# Minibinder designs against a Granulicella aggregans cupin

The target is a quercetin dioxygenase-like cupin family protein from Granulicella aggregans, possibly a single domain of it.

Target sequence: MPTSMPAAFALCLILSATPFVAHAQAASSPAPPASTHRITQFENDAVKVWRTTIQPGTPLPLHHHDHPRVLIALAPGTLKIVEESGDTKTINLKVGEAYWLPAMPAGALHQDVNASGQPIEVMVVELEKEN

Starting binder sequence: MKEELEKLSDEELIKLLYKLGVDVDDAVVNGKSIPGLTPKESVKAFFAVMRIIRDILKERGVLDDYKEYAPSQ

A model of the two together, with the target as the first chain:
């Protein structure tokens, strides 16, 4: 069972949380929060619009989207969308360009990963469900 | 594994959720892996634990399906 080690996996992950105190190395530096975050712009019956900033190494944790979205790049960067399967979609963001992200299947989760050395900034327009 | 995670406080679970997200980033960007696993297998393993944590936090009324846990304005 060394190639599939559920007990060792769970123990390893729990122990990894403990060493993560050292991995919070970013918190030792910046006074202003150079954080990964979202800032709501507006919402109405047709759309929800927010701006997302993703710092290198600081994720938006695993989350779900029931609705398709348009991303508009406000800064250059490489965004990787990582699915629970481990499959990855890569978007090379160019300022002012728009990208389509379809709605996720029900219950599916993903994580947005900044695979570049600079902050990713996107305006997100989420289309309200009409299905 | 769920039994062990259920022993943790809300704050500890949120911190662990965030740190596992960092592990996913490291696997995707830098090829970090759990010993004996590929980076892709490691991502799947990290997500499996993160899903359990999310479920526990939802049962406790802490997590909304669409709320973020990273520090925000």

All structures here are computed, and each statement about binding is a prediction from a modeled interface, not a measurement.

1. D25E/E59K/P71M performs about as well in silico as the starting binder, which remains the running best. In binder helix 2, the longer Glu25 gives up aspartate's hydrogen bond to target Gln111 for one to the Gly57 backbone. In helix 4, Met71 reaches target Thr36, His37, Arg38, Leu60 and Pro61, where proline had no stable contact. Binder Lys59 stays off the interface. The binder shifts and sheds other contacts, which may offset the gains.

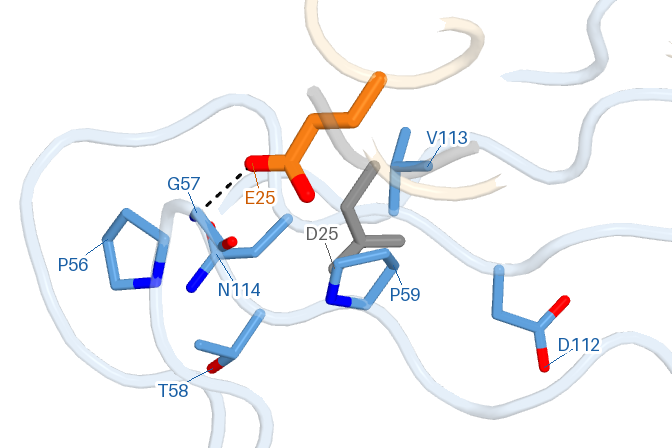
D25E near target Gly57, Pro59 and Val113, with the old side chain gray, the new one orange and target residues blue. Throughout, dashed lines are the polar contacts of just the one model drawn; the text follows the consensus of the predictions, so the two can differ.

2. V28I/R54Y/P71M roughly ties the running best in silico and is not kept. Binder Ile28 meets the same target strand residues as valine: Lys80, Val82 and Val113. Tyr54, in binder helix 3, still lies against target Leu62 and Leu109 but lacks arginine's hydrogen bond to the Leu62 backbone. Met71 again reaches the target, while the binder moves and helix 2 exchanges some contacts.

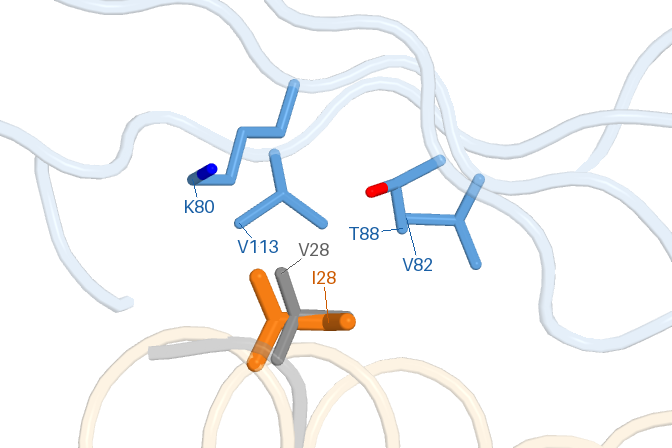
V28I beside target Lys80, Val82, Thr88 and Val113.

3. V22I/D26E/V49D makes little difference in silico, so the starting binder stays. Although larger than valine, binder Ile22 only grazes target Pro59 in a shifted pose. Binder positions 26 and 49 have no lasting contact with the target before or after replacement.

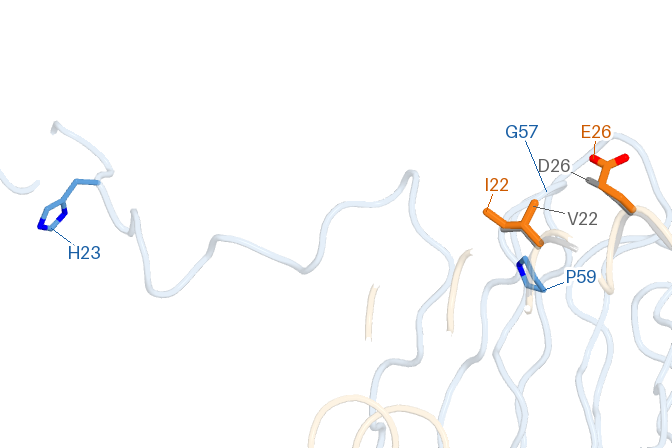
V22I/D26E with target His23, Gly57 and Pro59.

4. G21S/V28I/P71M outperforms the starting binder in silico and becomes the running best. Binder Ser21 retains the backbone hydrogen bond to target Gln111, Ile28 keeps valine's partners, and Met71 covers target His37, Arg38, Leu60 and Pro61. As the binder resettles, its Phe47 trades target Gln111 for Leu109 and His110. The extra packing may help, but design 2 shared two of these replacements without a gain, so the credit belongs to the combination.

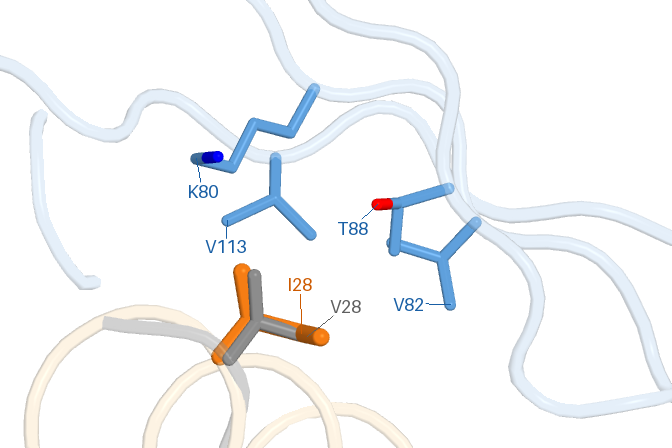
V28I among target Lys80, Val82, Thr88 and Val113.

5. F47I/M50K/M71Q underperforms the running best by a wide margin in silico. The ring of binder Phe47 contacts target Leu62, Val82, Glu83, Glu84, Leu109 and His110, whereas isoleucine reaches only Glu84. Binder Gln71 loses methionine's whole patch. Lys50 swaps packing against target Leu62 for a hydrogen bond to Gln111, apparently too little to repay the lost nonpolar contact.

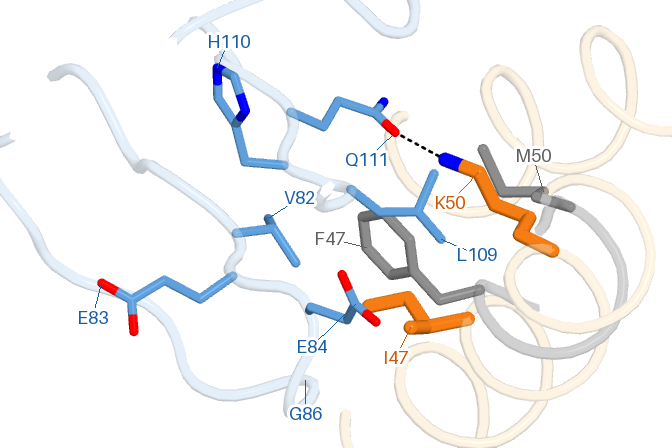
F47I/M50K with target Val82, Glu84, Leu109 and Gln111.

6. With I28A/K44G/F47W, the design strongly underperforms in silico. Binder Ala28 makes a backbone hydrogen bond to target Lys80 but loses isoleucine's packing, and Gly44 has no side chain to rest on target Ser85. Trp47 retains most of phenylalanine's partners, though not target Val82. Either the trimmed side chains or the bulkier ring could be responsible.

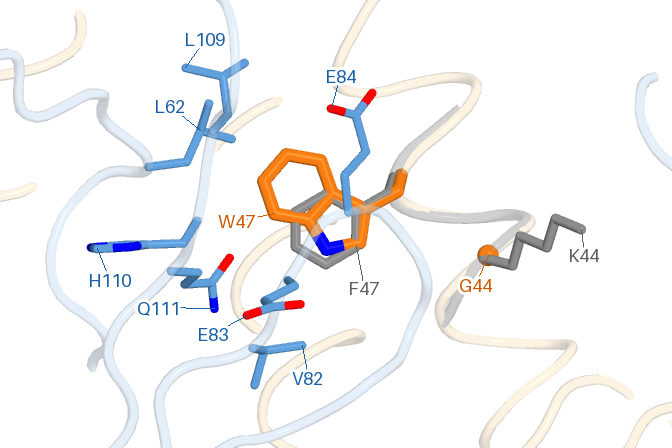
F47W/K44G, with the old binder laid onto the new pose, near target Leu62, Glu84 and Leu109.

7. D25N/K67Y/M71Y comes out about level with the running best in silico and is set aside. Binder Tyr71 covers the same patch as methionine and adds a hydrogen bond to target Arg38, suggesting that this site accepts more than one large side chain. Tyr67 sits against target Pro61 as lysine did, and binder position 25 remains marginal.

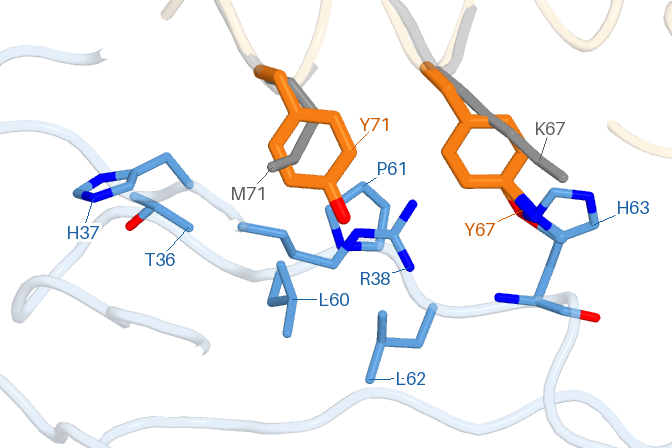
M71Y/K67Y near target His37, Arg38, Leu60 and Pro61, with the old binder overlaid on the new pose.

8. L17A/F47Y/R51Q heavily underperforms the running best in silico. Binder Gln51 still touches target Leu109 but loses arginine's salt bridge to Glu84 and hydrogen bond to the Gly107 backbone. Tyr47 gains hydrogen bonds to the target backbone at Val82 and Gln111 while leaving Leu109 and His110. Binder Ala17 loses only a glancing contact. The missing charge pair is a plausible cause, though it is not tested alone.

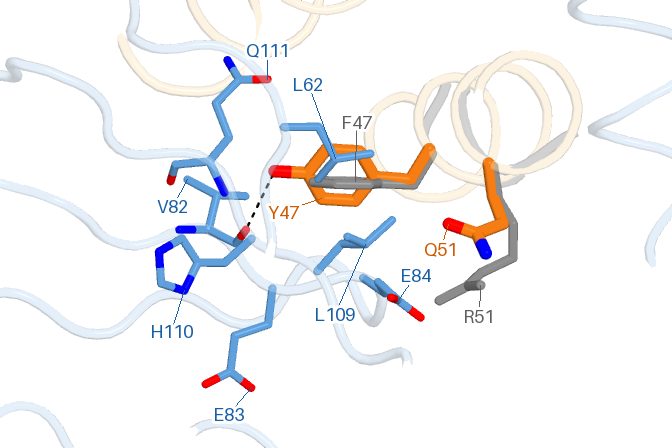
F47Y/R51Q by target Val82, Glu84, Leu109 and Gln111, with the old binder superposed on the new pose.

9. In silico, Y18Q/V22A/D25N falls far below the running best. Binder Tyr18 and Val22 both rest on Pro59 in a target loop. Gln18 loses that contact and Ala22 barely keeps it, although Asn25 now meets the proline in a shifted pose. Proline rings pair well with aromatic and aliphatic groups, so thinning this cover probably hurts.

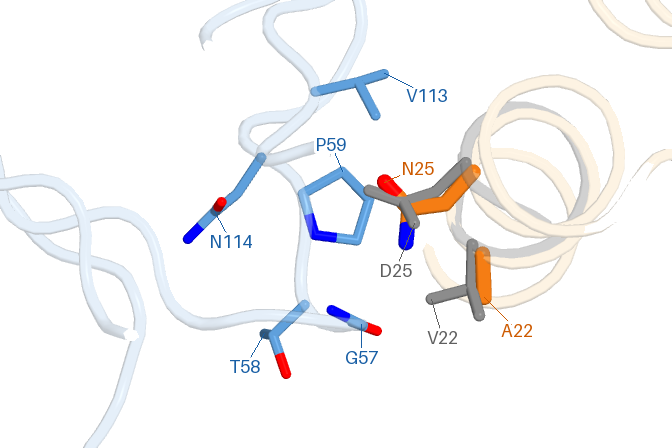
D25N/V22A near target Gly57, Pro59 and Val113, with the old binder placed on the new pose.

10. S21T/D25H/F47L underperforms by a large margin in silico. Binder Thr21 adds packing against target Pro59, and His25 forms a hydrogen bond to the target backbone at Pro56. Leu47, however, keeps only target Glu84 of the ring's partners. The resemblance to design 5 suggests that a branched aliphatic side chain cannot fill this site.

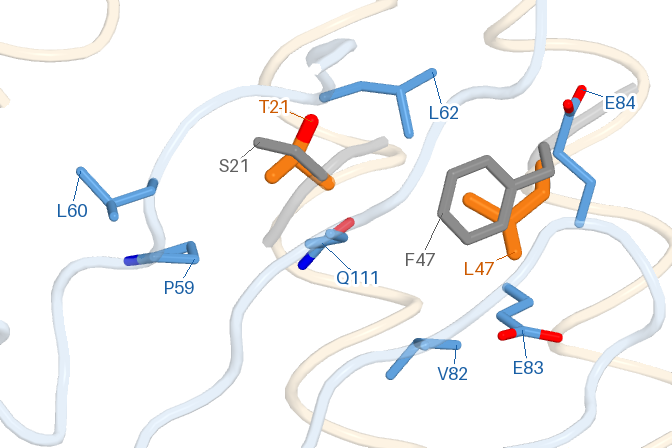
F47L/S21T with target Pro59, Leu62, Val82 and Glu84.

11. D25F/V43W/R51V greatly underperforms in silico. The design has no reliable modeled pose, so contacts cannot explain the result. The replacements put bulky rings at two binder positions near the target and remove the arginine that pairs with target Glu84.

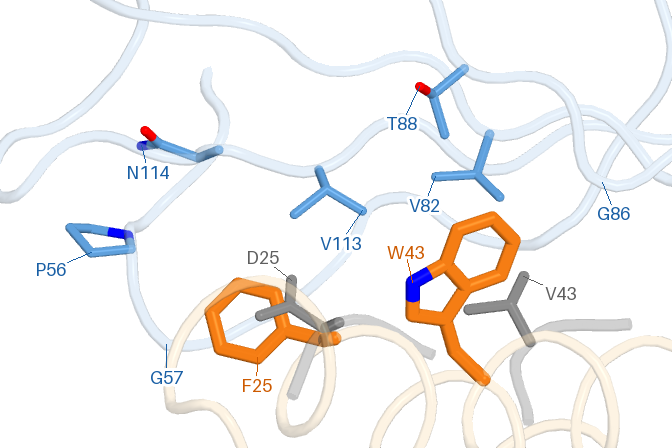
D25F/V43W with target Gly57, Val82, Gly86 and Val113.

12. P35S/V43A/R54Y outperforms the running best in silico and takes its place. Binder Tyr54 lies against target Leu62 and Leu109, a nonpolar pair suited to an aromatic ring, where arginine in the previous running best met only Leu109. Ala43 gives up packing against target Gly86, and Ser35, in a binder loop, makes no stable contact. Binder Val24 also gains target Val82, and Phe47 gains Gln111. R54Y was part of the tie in design 2, so any benefit may depend on the other replacements.

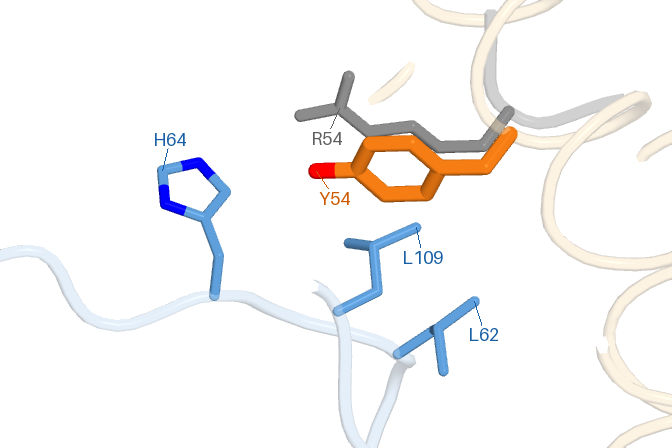
R54Y beside target Leu62, His64 and Leu109.

13. The design carrying D25E/V29A/F46L outperforms design 12 in silico and becomes the running best. Where aspartate only brushed the target, binder Glu25 hydrogen-bonds to the Gly57 backbone and leans on Val113. Ala29 keeps the contact with target Ala115, Leu46 stays off the interface, and a few contacts elsewhere are lost. Glutamate's reach may help, although the same hydrogen bond came with no net gain in design 1.

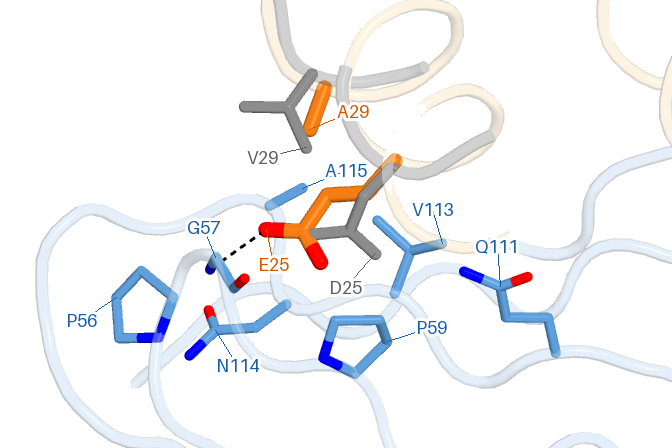
D25E/V29A next to target Gly57, Val113 and Ala115.

14. L17Y/E25R/R51P underperforms severely in silico. No dependable pose emerges, leaving the new contacts unknown. Chemically, Arg25 reverses a binder charge, while Pro51 removes the partner of target Glu84 and may disrupt binder helix 3.

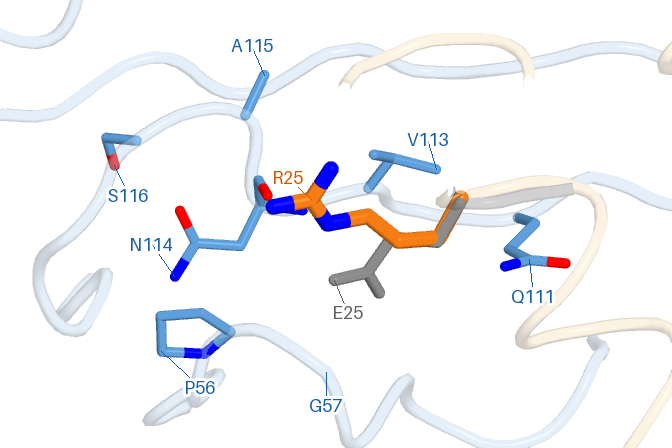
E25R, with the variant laid onto the earlier design's pose, near target Gly57, Gln111 and Val113.

15. A43I/F47L/R51N trails far behind the running best in silico. Binder Leu47 only skims the surface that phenylalanine covered, and the short, neutral Asn51 loses both the salt bridge to target Glu84 and the hydrogen bond to Gly107. Binder position 43 remains peripheral. The loss probably reflects two neighboring helix 3 contacts weakening together.

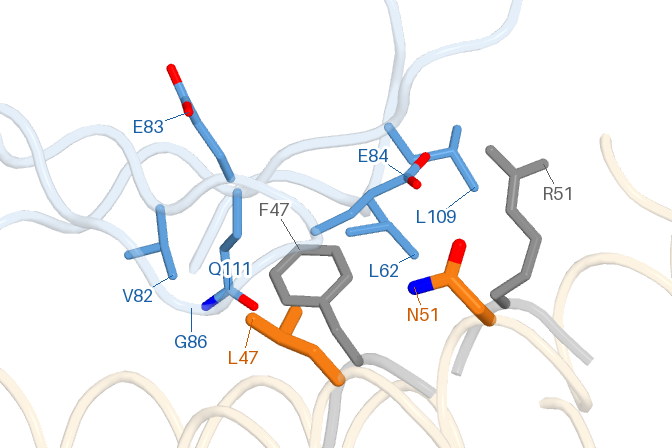
F47L/R51N with target Leu62, Val82, Glu84 and Leu109.

16. Y18R/F47Y/M71K sharply underperforms in silico and is not kept. Binder Arg18 loses target Pro59, and Lys71 merely grazes target His37 and the like-charged Arg38. Tyr47 again bonds to the target backbone at Val82 and Gln111 but loses Leu109. Its share of the decline cannot be separated from the packing lost at the other two sites.

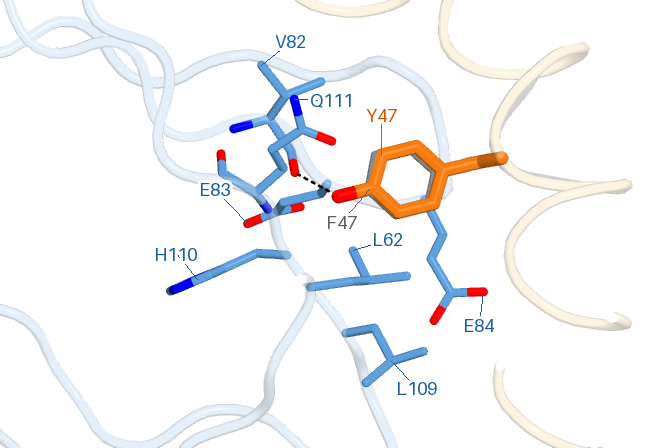
F47Y among target Leu62, Val82, His110 and Gln111.

The best design overall is design 13, which far outperforms the starting binder in silico and has a confidently predicted interface. It carries G21S/D25E/V28I/V29A/P35S/V43A/F46L/R54Y/P71M, accumulated from designs 4, 12 and 13.

Final binder sequence: MKEELEKLSDEELIKLLYKLSVDVEDAIANGKSISGLTPKESAKALFAVMRIIYDILKERGVLDDYKEYAMSQ

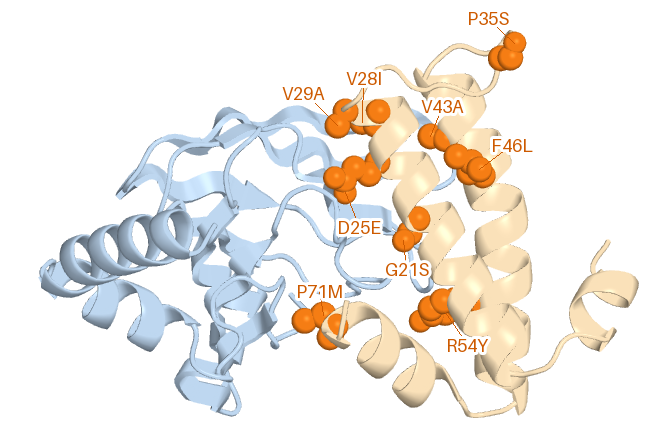
The final complex, with the target pale blue, the binder pale orange and side chains that differ from the start as orange spheres.

For this target, the predictions favor a binder centered on Phe47 and Arg51 in helix 3. The ring spans target Leu62, Val82 to Glu84 and Leu109 to Gln111, while the arginine pairs with Glu84 and bonds to the Gly107 backbone. Nearby, binder Tyr54 suits the two target leucines. In helix 2, they favor Tyr18 and Val22 over target Pro59, a small residue at 21 whose backbone bonds to target Gln111, glutamate at 25 reaching target Gly57, and a branched nonpolar residue at 28 against target Lys80 and Val82. In helix 4, methionine or tyrosine at 71 covers target His37, Leu60 and Pro61.

The predictions disfavor designs that replace binder Phe47, even with another aromatic, or that remove Arg51, shrink Ile28 to alanine, or put flexible polar side chains at 18 or 71. Every design changes three residues at once, so these preferences are inferred from combinations.